Mutations in a nanobody designed against phosphoribosylpyrophosphate synthetase

The target was phosphoribosylpyrophosphate synthetase from Salibacter, possibly a single domain of it.

Target sequence: MSNNQYNTLVEAIKELNNRGYKDELKIYDDLTVEDNNTRINSDDLQIDEHHRFEGMTNPADMSVLYAISKQNKKLGVVVDTYNPKEETAVSKLIQKLEEK

Starting nanobody, numbered sequentially along the chain: QVQLQESGGGLVQAGGSLRLSCAASGSISNFNIGGWYRQAPGKQRELLASILRSGYAEYADSVKDRFTISRDNAKNTVYLQINSLKPEDTAVYYCNSLRFTSDGGTTDYWGQGTQVTVSS

The predicted pose of the binder on its target:
């Protein structure tokens, strides 16, 4: 689901947490995500929904919140900022998940 | 149980700066999301800034150029640097910690507030 129903990032994270996305995820350089001491490969992950936050800042400060799951198990959220000069582990993961 | 203690407020001249601190005690989960709010007499409490555990921060447009939120996870503390202060910044400033619970909800914890008074 893609929408822009939330006024702030905090609002969105609270609602996603209430729907089962329990934590902010740490993305490692090998594009894995930790879930309870187990590393999950990006091949097993999917994006369930995303929310853009552009009313707060100019386009260079735009942020996107992603809700991430594994095989119907909701995991958590990640936040990515648009920065064409800097490719982070988060942005690499998101690009890979979107190509699936 | 998480308890939050704000400090660093006070009386300051217009144009001056303060650094507010919010120390969390009790739970070791730290701030999942740290936040700073303010409330002037007769006004609604407004969100100024929030910061994720990763350090990712969001600001209200009204303060974006003057305020900076940061966190030190090892000290379980969130900071708000407030610069170029104006009399209209006079308010009680509140620290907030949003903590995710294991049963799928969230709990907000609030400090008692610290007064910031900006003289013209």
């Amino acid at each position: 689901m893609s929408n822009n129903q939330y006024n702030t990032l905090v609002e969105a994270i609270k609602e996603l947490n209430n729907r089962g996305y329990k934590d902010e995820l740490k993305i490692y350089d090998d594009l894995t995500v930790e879930d309870n001491n187990t590393r999950i490969n990006s091949d097993d992950l999917q994006i369930d929904e995303h929310h853009r936050f552009e009313g707060m800042t100019n386009p260079a400060d735009m942020s996107v919140l992603y809700a991430i799951s594994k095989q119907n198990k909701k995991l958590g959220v990640v936040v990515d900022t648009y920065n064409p000069k800097e490719e982070t582990a988060v942005s690499k993961l998101i690009q890979k998940l979107e190509e699936k | 149980q998480v308890q939050l203690q704000e400090s660093g407020g006070g009386l300051v001249q217009a144009g001056g700066s303060l650094r507010l601190s919010c120390a969390a005690s009790g739970s070791i989960s730290n701030f999942n999301i740290g936040g700073w709010y303010r409330q002037a007499p007769g006004k609604q409490r407004e969100l100024l800034a929030s910061i994720l555990r990763s350090g990712y921060a969001e600001y209200a447009d009204s303060v974006k150029d003057r305020f900076t939120i940061s966190r030190d996870n090892a000290k379980n503390t969130v900071y708000l640097q407030i610069n170029s202060l104006k009399p209209e910044d006079t308010a009680v400033y509140y620290c907030n910690s949003l903590r995710f619970t294991s049963d799928g909800g969230t709990t907000d914890y609030w400090g008692q507030g610290t007064q910031v008074t900006v003289s013209s």

All structures and outcomes described here were computed, and none rests on a binding measurement.

1. The mutation F100→Q, in CDR3 of the nanobody, left the modelled interaction essentially unchanged. Phenylalanine had packed against target I13 and N17 on a helix and K22 and D23 in a loop, whereas glutamine lost I13 and only grazed the others. The contacts did not explain why this cost so little. The starting design remained the parent sequence.

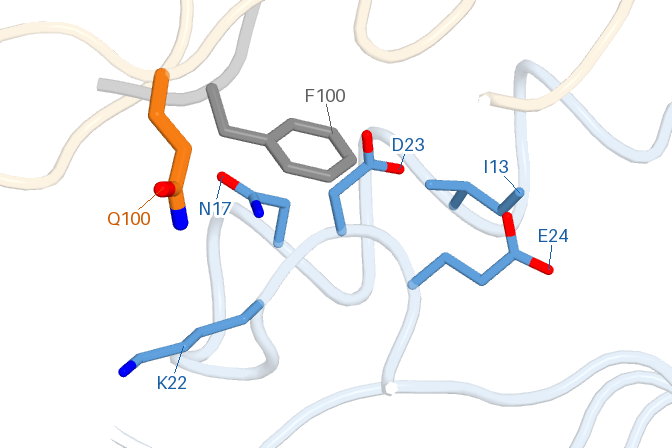
F100→Q near target I13, N17, K22 and D23, with the old side chain in gray, the new one in orange and target residues in blue. In every panel, a dashed line is a polar contact in that particular model; the text counts only contacts that most of the models share.

2. With Y56→I in CDR2, the modelled interaction became stronger. Both side chains lay against the target's strand residues V79 and T81, so the gain did not come from new partners. The compact, β-branched isoleucine may have fitted this surface better than a long aromatic ring. This variant became the parent sequence.

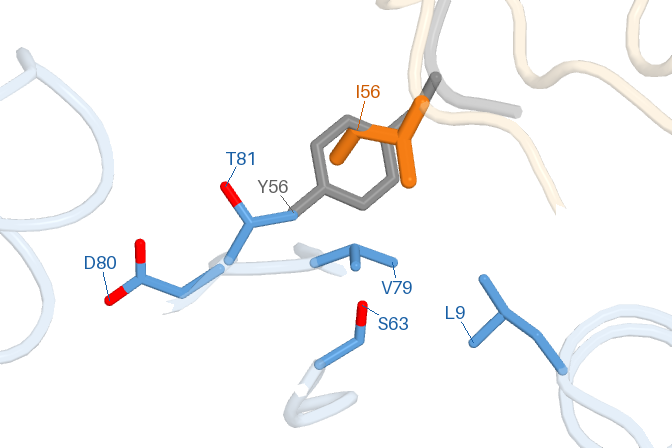
Y56→I beside target L9, S63, V79 and T81.

3. I56→L was predicted to diminish binding. Isoleucine had rested on target V79 and T81, but the leucine variant could not be placed reliably on the target. Since the two residues are isomers that branch at different carbons, shape probably mattered here beyond hydrophobicity alone. I56 was retained.

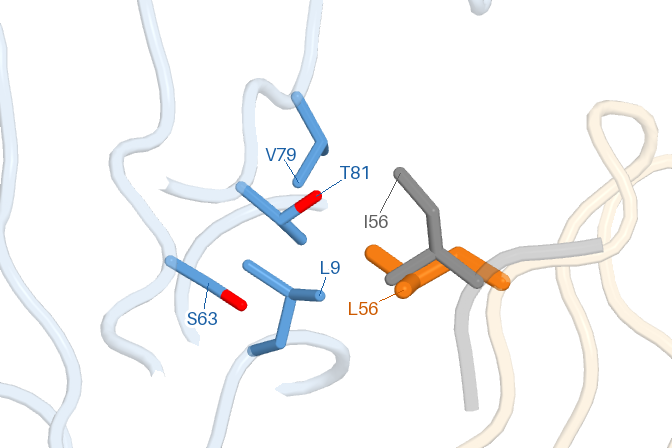
I56→L, shown with target L9, S63, V79 and T81.

4. Combining F31→M, I56→Y and L98→D made the modelled interaction much weaker, and no dependable binding orientation emerged. In the parent sequence, F31 in CDR1 had no consistent target contact, I56 met target V79 and T81, and L98 in CDR3 lay against target K14. Aspartate might have paired with that lysine, but it offered little nonpolar surface for the lysine's aliphatic stem. The loss could not be apportioned among the mutations, and none was kept.

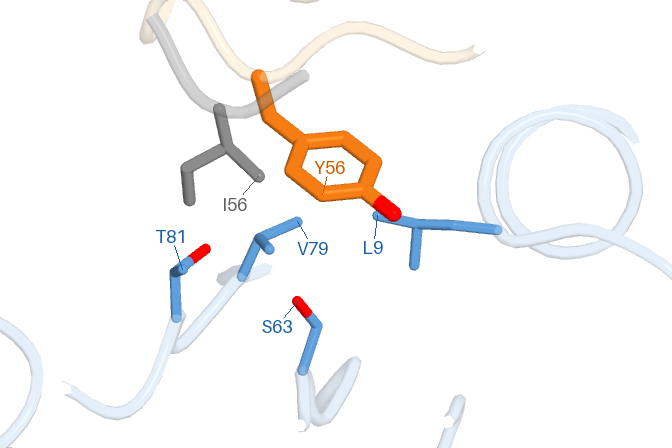
The I56→Y mutation of this variant, near target L9, S63, V79 and T81.

5. T106→Y in CDR3 was predicted to boost binding. Threonine had only brushed target K14 and N17, while tyrosine packed against K14, plausibly because a broad ring can cover the methylene groups of a lysine. Elsewhere, nanobody L52 reached target L9, F100 reached target K14, and E58 formed a hydrogen bond to the backbone of target V10. Contacts from I33 to target I13 and from L52 to target V79 lapsed. Y106 was carried forward.

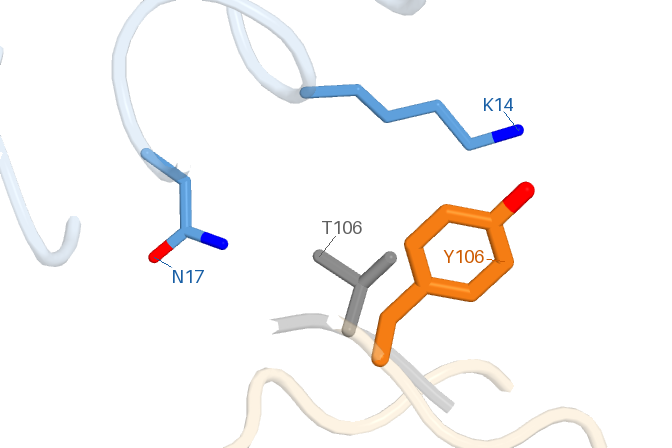
T106→Y next to target K14 and N17.

6. A variant carrying L52→F, Y59→F and L98→D showed a large drop in predicted binding and had no well-defined position on the target. L52 in CDR2 had been nestled against target L9, I13 and E24, and L98 against target K14, while Y59 had made no persistent contact. Crowding at position 52 or the charge at 98 could have been responsible. This was the second steep decline involving D98, though other mutations accompanied it both times. The parent sequence stood.

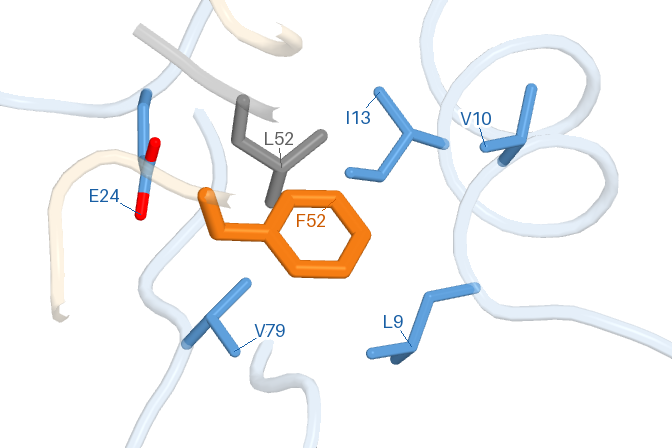
L52→F among target L9, V10, I13, E24 and V79.

7. The modelled interaction became far weaker when I33→K, L52→K and I56→M were introduced together, and the arrangement of the complex was uncertain. I33 in CDR1 had touched target V10, L52 had met target L9, I13 and E24, and I56 had covered target V79 and T81. Two lysines on this largely nonpolar surface would probably be costly to bury, and methionine lacks the branching of isoleucine, but these effects were not separated. The variant was discarded.

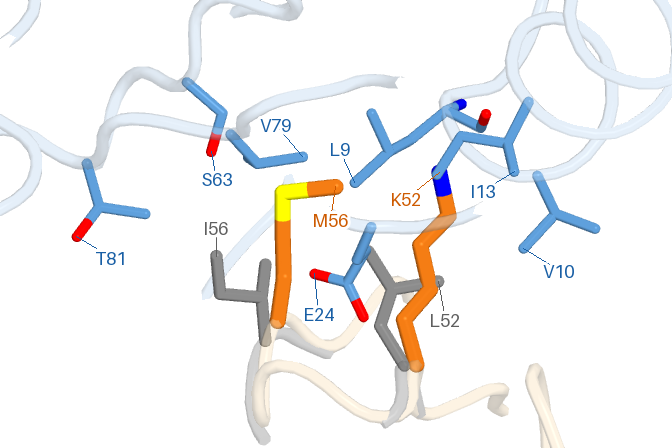
L52→K and I56→M, with the variant laid onto the earlier design's pose, near target L9, I13, E24, V79 and T81.

8. Together, S29→F, L98→V and T101→Y strengthened the modelled interaction. Valine preserved the packing of leucine against target K14, while positions 29 in CDR1 and 101 in CDR3 had no lasting target contact before or after. Nanobody I33 and L52 regained target I13 and V79, respectively, and framework residue L47 met target T8. Hydrogen bonds from E58 to the backbone of target V10 and from the G104 backbone to target N17 were lost. The nanobody may have settled better against the nonpolar surface, although no single mutation could be credited. All three entered the parent sequence.

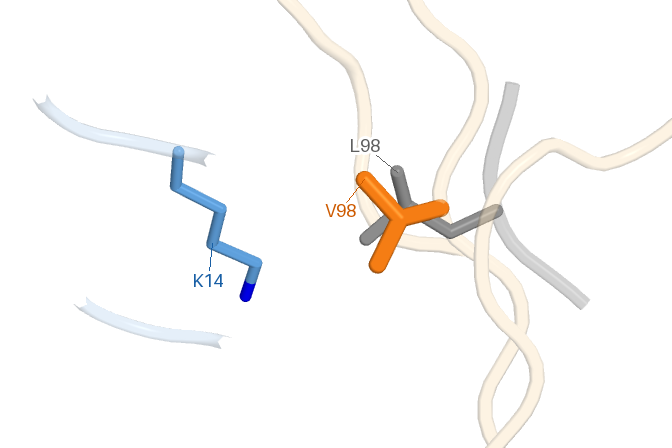
L98→V alongside target K14.

9. The pair I28→S and S102→D was predicted to boost binding. Position 28 in CDR1 had no regular contact with the target in either form, and position 102 in CDR3 only skimmed target K22 as serine or aspartate. Nanobody N32 also lost its contact with target D23. Long-range attraction between the new carboxylate and K22 was conceivable, but no salt bridge appeared and the contacts left the gain unexplained. Both mutations were adopted.

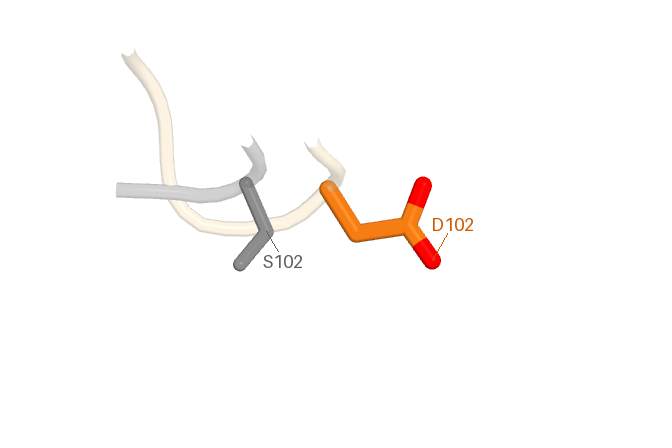
S102→D, with no target residue close enough to be drawn.

10. I56→V with E58→W made no appreciable difference to predicted binding. The shorter valine kept target V79 but no longer reached T81. Glutamate at position 58 in CDR2 had packed against target T8, L9 and M56 and hydrogen-bonded to the backbone of L9 and V10. Tryptophan gave up those bonds and the M56 contact, lying instead against target T8, L9 and F53. Its larger surface may have offset the losses. The parent sequence was unchanged.

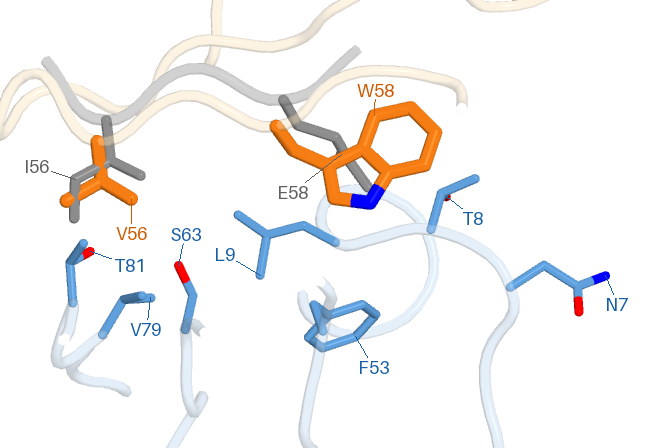
E58→W and I56→V with target T8, L9, F53, V79 and T81.

11. F100→H weakened the modelled interaction. Histidine kept the contacts with target N17 and D23 but lost target I13. Nearby, the hydrogen bond from the nanobody's G105 backbone to target N17 switched to that residue's backbone, and Y106 gained target N18. Losing I13 was not a sufficient explanation, since glutamine had done so without penalty in an earlier parent sequence. The local rearrangement may have contributed, and F100 was kept.

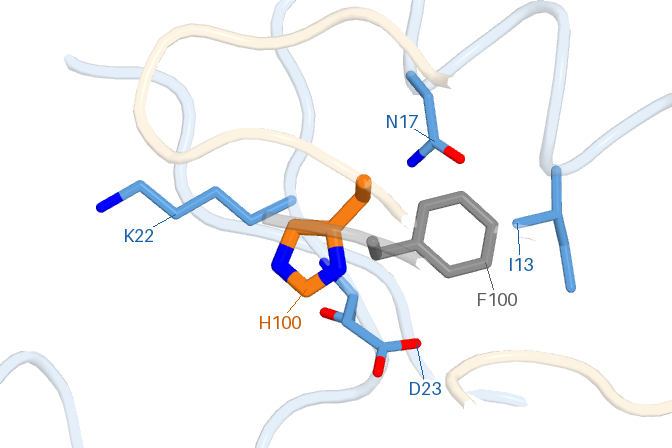
F100→H near target I13, N17, K22 and D23.

12. The mutations I33→V, G105→H and Y106→E were predicted to diminish binding sharply. Valine held target V10 but lost I13, and histidine preserved the backbone hydrogen bond to target N17. Glutamate packed against target K14 without forming a salt bridge and lost tyrosine's contact with N17. Nanobody F100 gained target K14 and the G104 backbone bonded to target N17, but L52, I56 and F100 lost target V79, T81 and D23, respectively. Packing thus seemed to loosen across the interface, and the set was rejected.

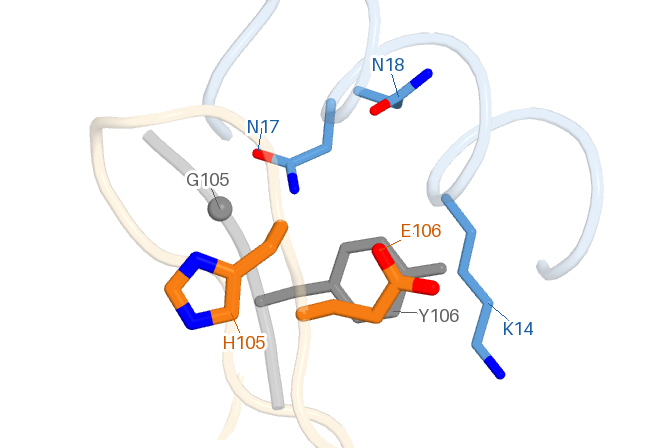
Y106→E and G105→H beside target K14, N17 and N18.

13. On its own, L52→F made the modelled interaction weaker. Leucine had spanned target L9, I13, E24 and V79, linking helix, loop and strand. Phenylalanine touched only the helix residues L9, V10 and I13, suggesting that the rigid ring fitted this junction less well. This could have accounted for part of the decline in variant 6. Leucine stayed in place.

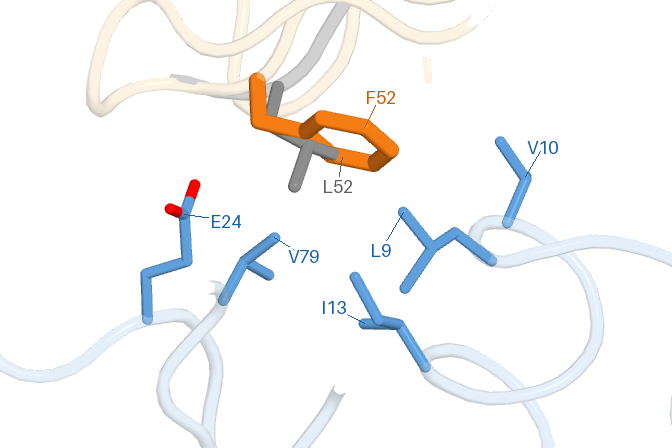
L52→F surrounded by target L9, V10, I13, E24 and V79.

14. Predicted binding fell steeply with S50→D, Y59→L and F100→G. Aspartate at position 50 in CDR2 pressed against the nonpolar target V10, which serine had hardly met. L59 lost the main-chain hydrogen bond that Y59 now made with target M56. Glycine gave up phenylalanine's packing on target I13, N17 and D23, making only a backbone hydrogen bond to D23, and nanobody G105 lost its bond to target N17. New contacts from N32 to target D23 and from K64 to target M56 evidently did not compensate. Any of the mutations could have contributed, and none was retained.

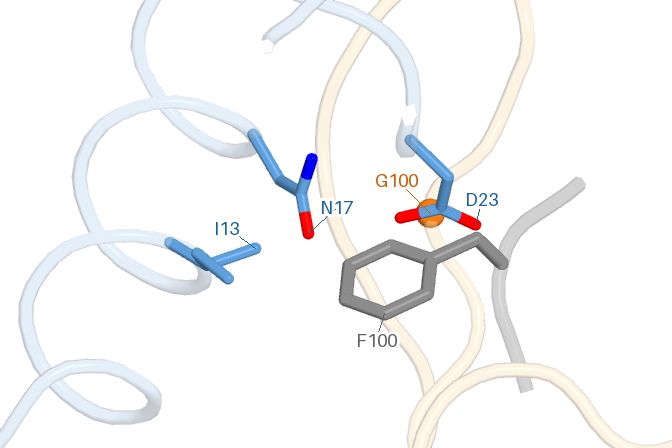
F100→G with target I13, N17 and D23.

15. After T107→Y in CDR3, the modelled interaction was about as strong as before. Neither residue engaged the target consistently, so the added ring apparently had nothing to bind. Nanobody N32 regained target D23 without evident benefit, and the parent sequence was retained.

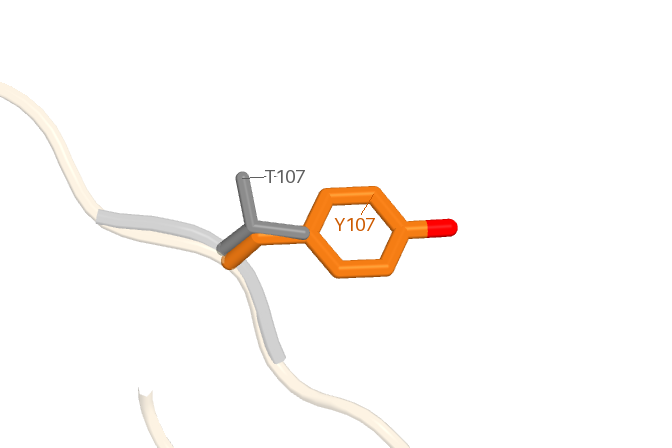
T107→Y, with no target residue near enough to be shown.

16. A57→L in CDR2 had little effect on predicted binding. Alanine had formed a main-chain hydrogen bond with target loop residue N58, which leucine only grazed. That bond therefore seemed to contribute little. The mutation was not carried forward.

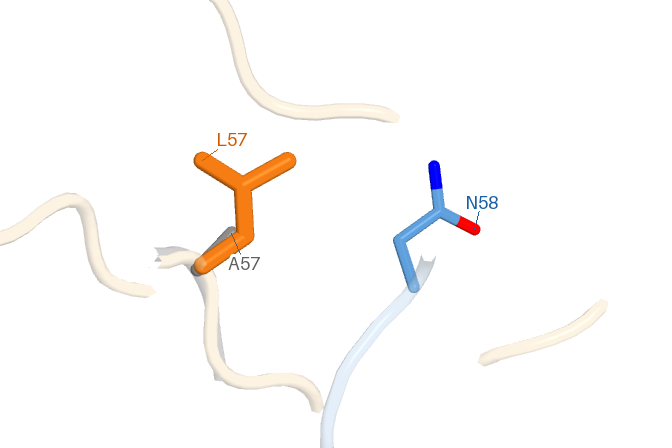
A57→L next to target N58.

17. The reversion I56→Y was predicted to diminish binding. Tyrosine kept target V79 and T81, added packing against target L9 and S63, and hydrogen-bonded to S63. Nanobody N32 and D61 gained target D23 and M56, respectively, while Y106 lost target N17. More contacts thus did not mean a better result. In agreement with variant 2, the compact isoleucine appeared to fit better, and it was kept.

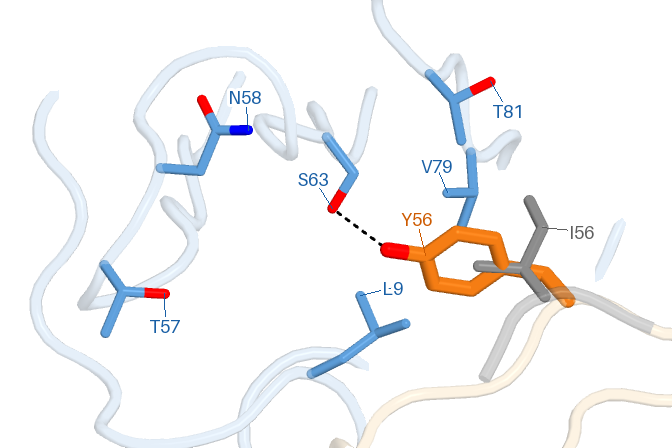
I56→Y among target L9, S63, V79 and T81.

18. With A57→K, the modelled interaction again held roughly steady. The main-chain hydrogen bond to target N58 disappeared, and lysine found no stable partner. Together with the leucine variant, this suggested a tolerant position at the edge of the interface. Alanine remained in the parent sequence.

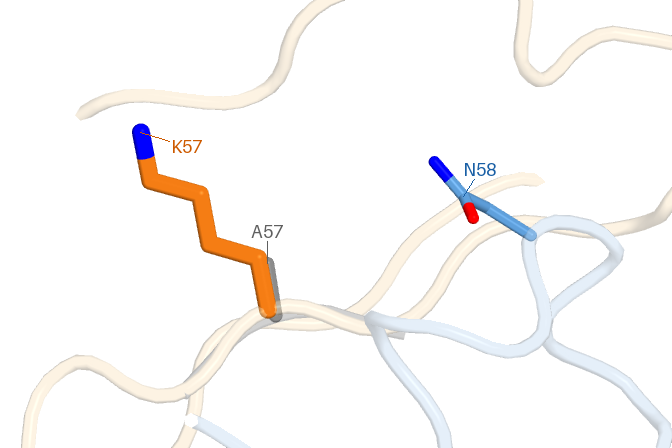
A57→K close to target N58.

19. E58→G combined with F100→Y left the modelled interaction much weaker. Glycine lost glutamate's packing and its hydrogen bonds to the backbone of target L9 and V10, only brushing those residues. Tyrosine hydrogen-bonded to the backbone of target N17 and packed against N17 and K22, but lost I13 and D23. The nanobody shifted, bringing L47 and S50 onto target V10 and breaking contacts from L47, V98 and G105 to target T8, K14 and N17, respectively. Removing the side chain at 58 may have released an anchor, though the tyrosine's share was unknown. Neither mutation was kept.

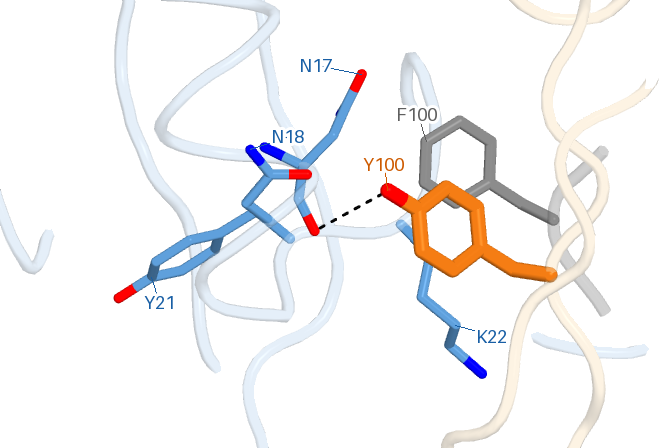
F100→Y, with the old binder laid onto the new pose, near target N17, N18, Y21 and K22.

The best design overall was variant 9, which carried I28→S, S29→F, Y56→I, L98→V, T101→Y, S102→D and T106→Y. Its predicted binding was far stronger than that of the starting nanobody, and its interface was modelled with confidence.

Final sequence: QVQLQESGGGLVQAGGSLRLSCAASGSSFNFNIGGWYRQAPGKQRELLASILRSGIAEYADSVKDRFTISRDNAKNTVYLQINSLKPEDTAVYYCNSVRFYDDGGYTDYWGQGTQVTVSS

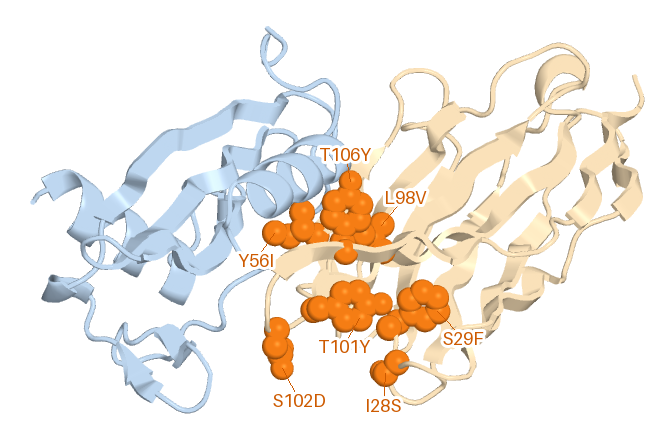
The final complex, with the target in pale blue, the nanobody in pale orange and side chains that differ from the start as orange spheres.

The predictions favored a nanobody that covered target L9, V10, I13, V79 and T81 with modestly sized aliphatic side chains, supplied by I33, L52 and I56. Leucine was preferred to phenylalanine at 52, and β-branched isoleucine to leucine or tyrosine at 56. Further along the target helix, K14 was met by packing from V98 and Y106 and a salt bridge from D108, while F100 covered target I13, N17 and D23. Tyrosine outperformed threonine at 106. At 100, phenylalanine was preferred to histidine, although glutamine was tolerated early on.

Polar contacts surrounded this core. Nanobody R53 and S54 hydrogen-bonded to target E24, E58 to the backbone of target L9 and V10, the Y59 backbone to that of target M56, and the G105 backbone to target N17. Position 58 appeared to need a substantial side chain, with tryptophan tolerated alongside V56, whereas positions 57 and 107 offered no gain from the substitutions tried.

The predictions argued against lysine at 33 and 52, acidic residues at 50, 98 and 106, and glycine at 58 or 100, although each was tested only alongside other mutations. Overall, they favored close nonpolar fit over added bulk or charge in the core of the interface.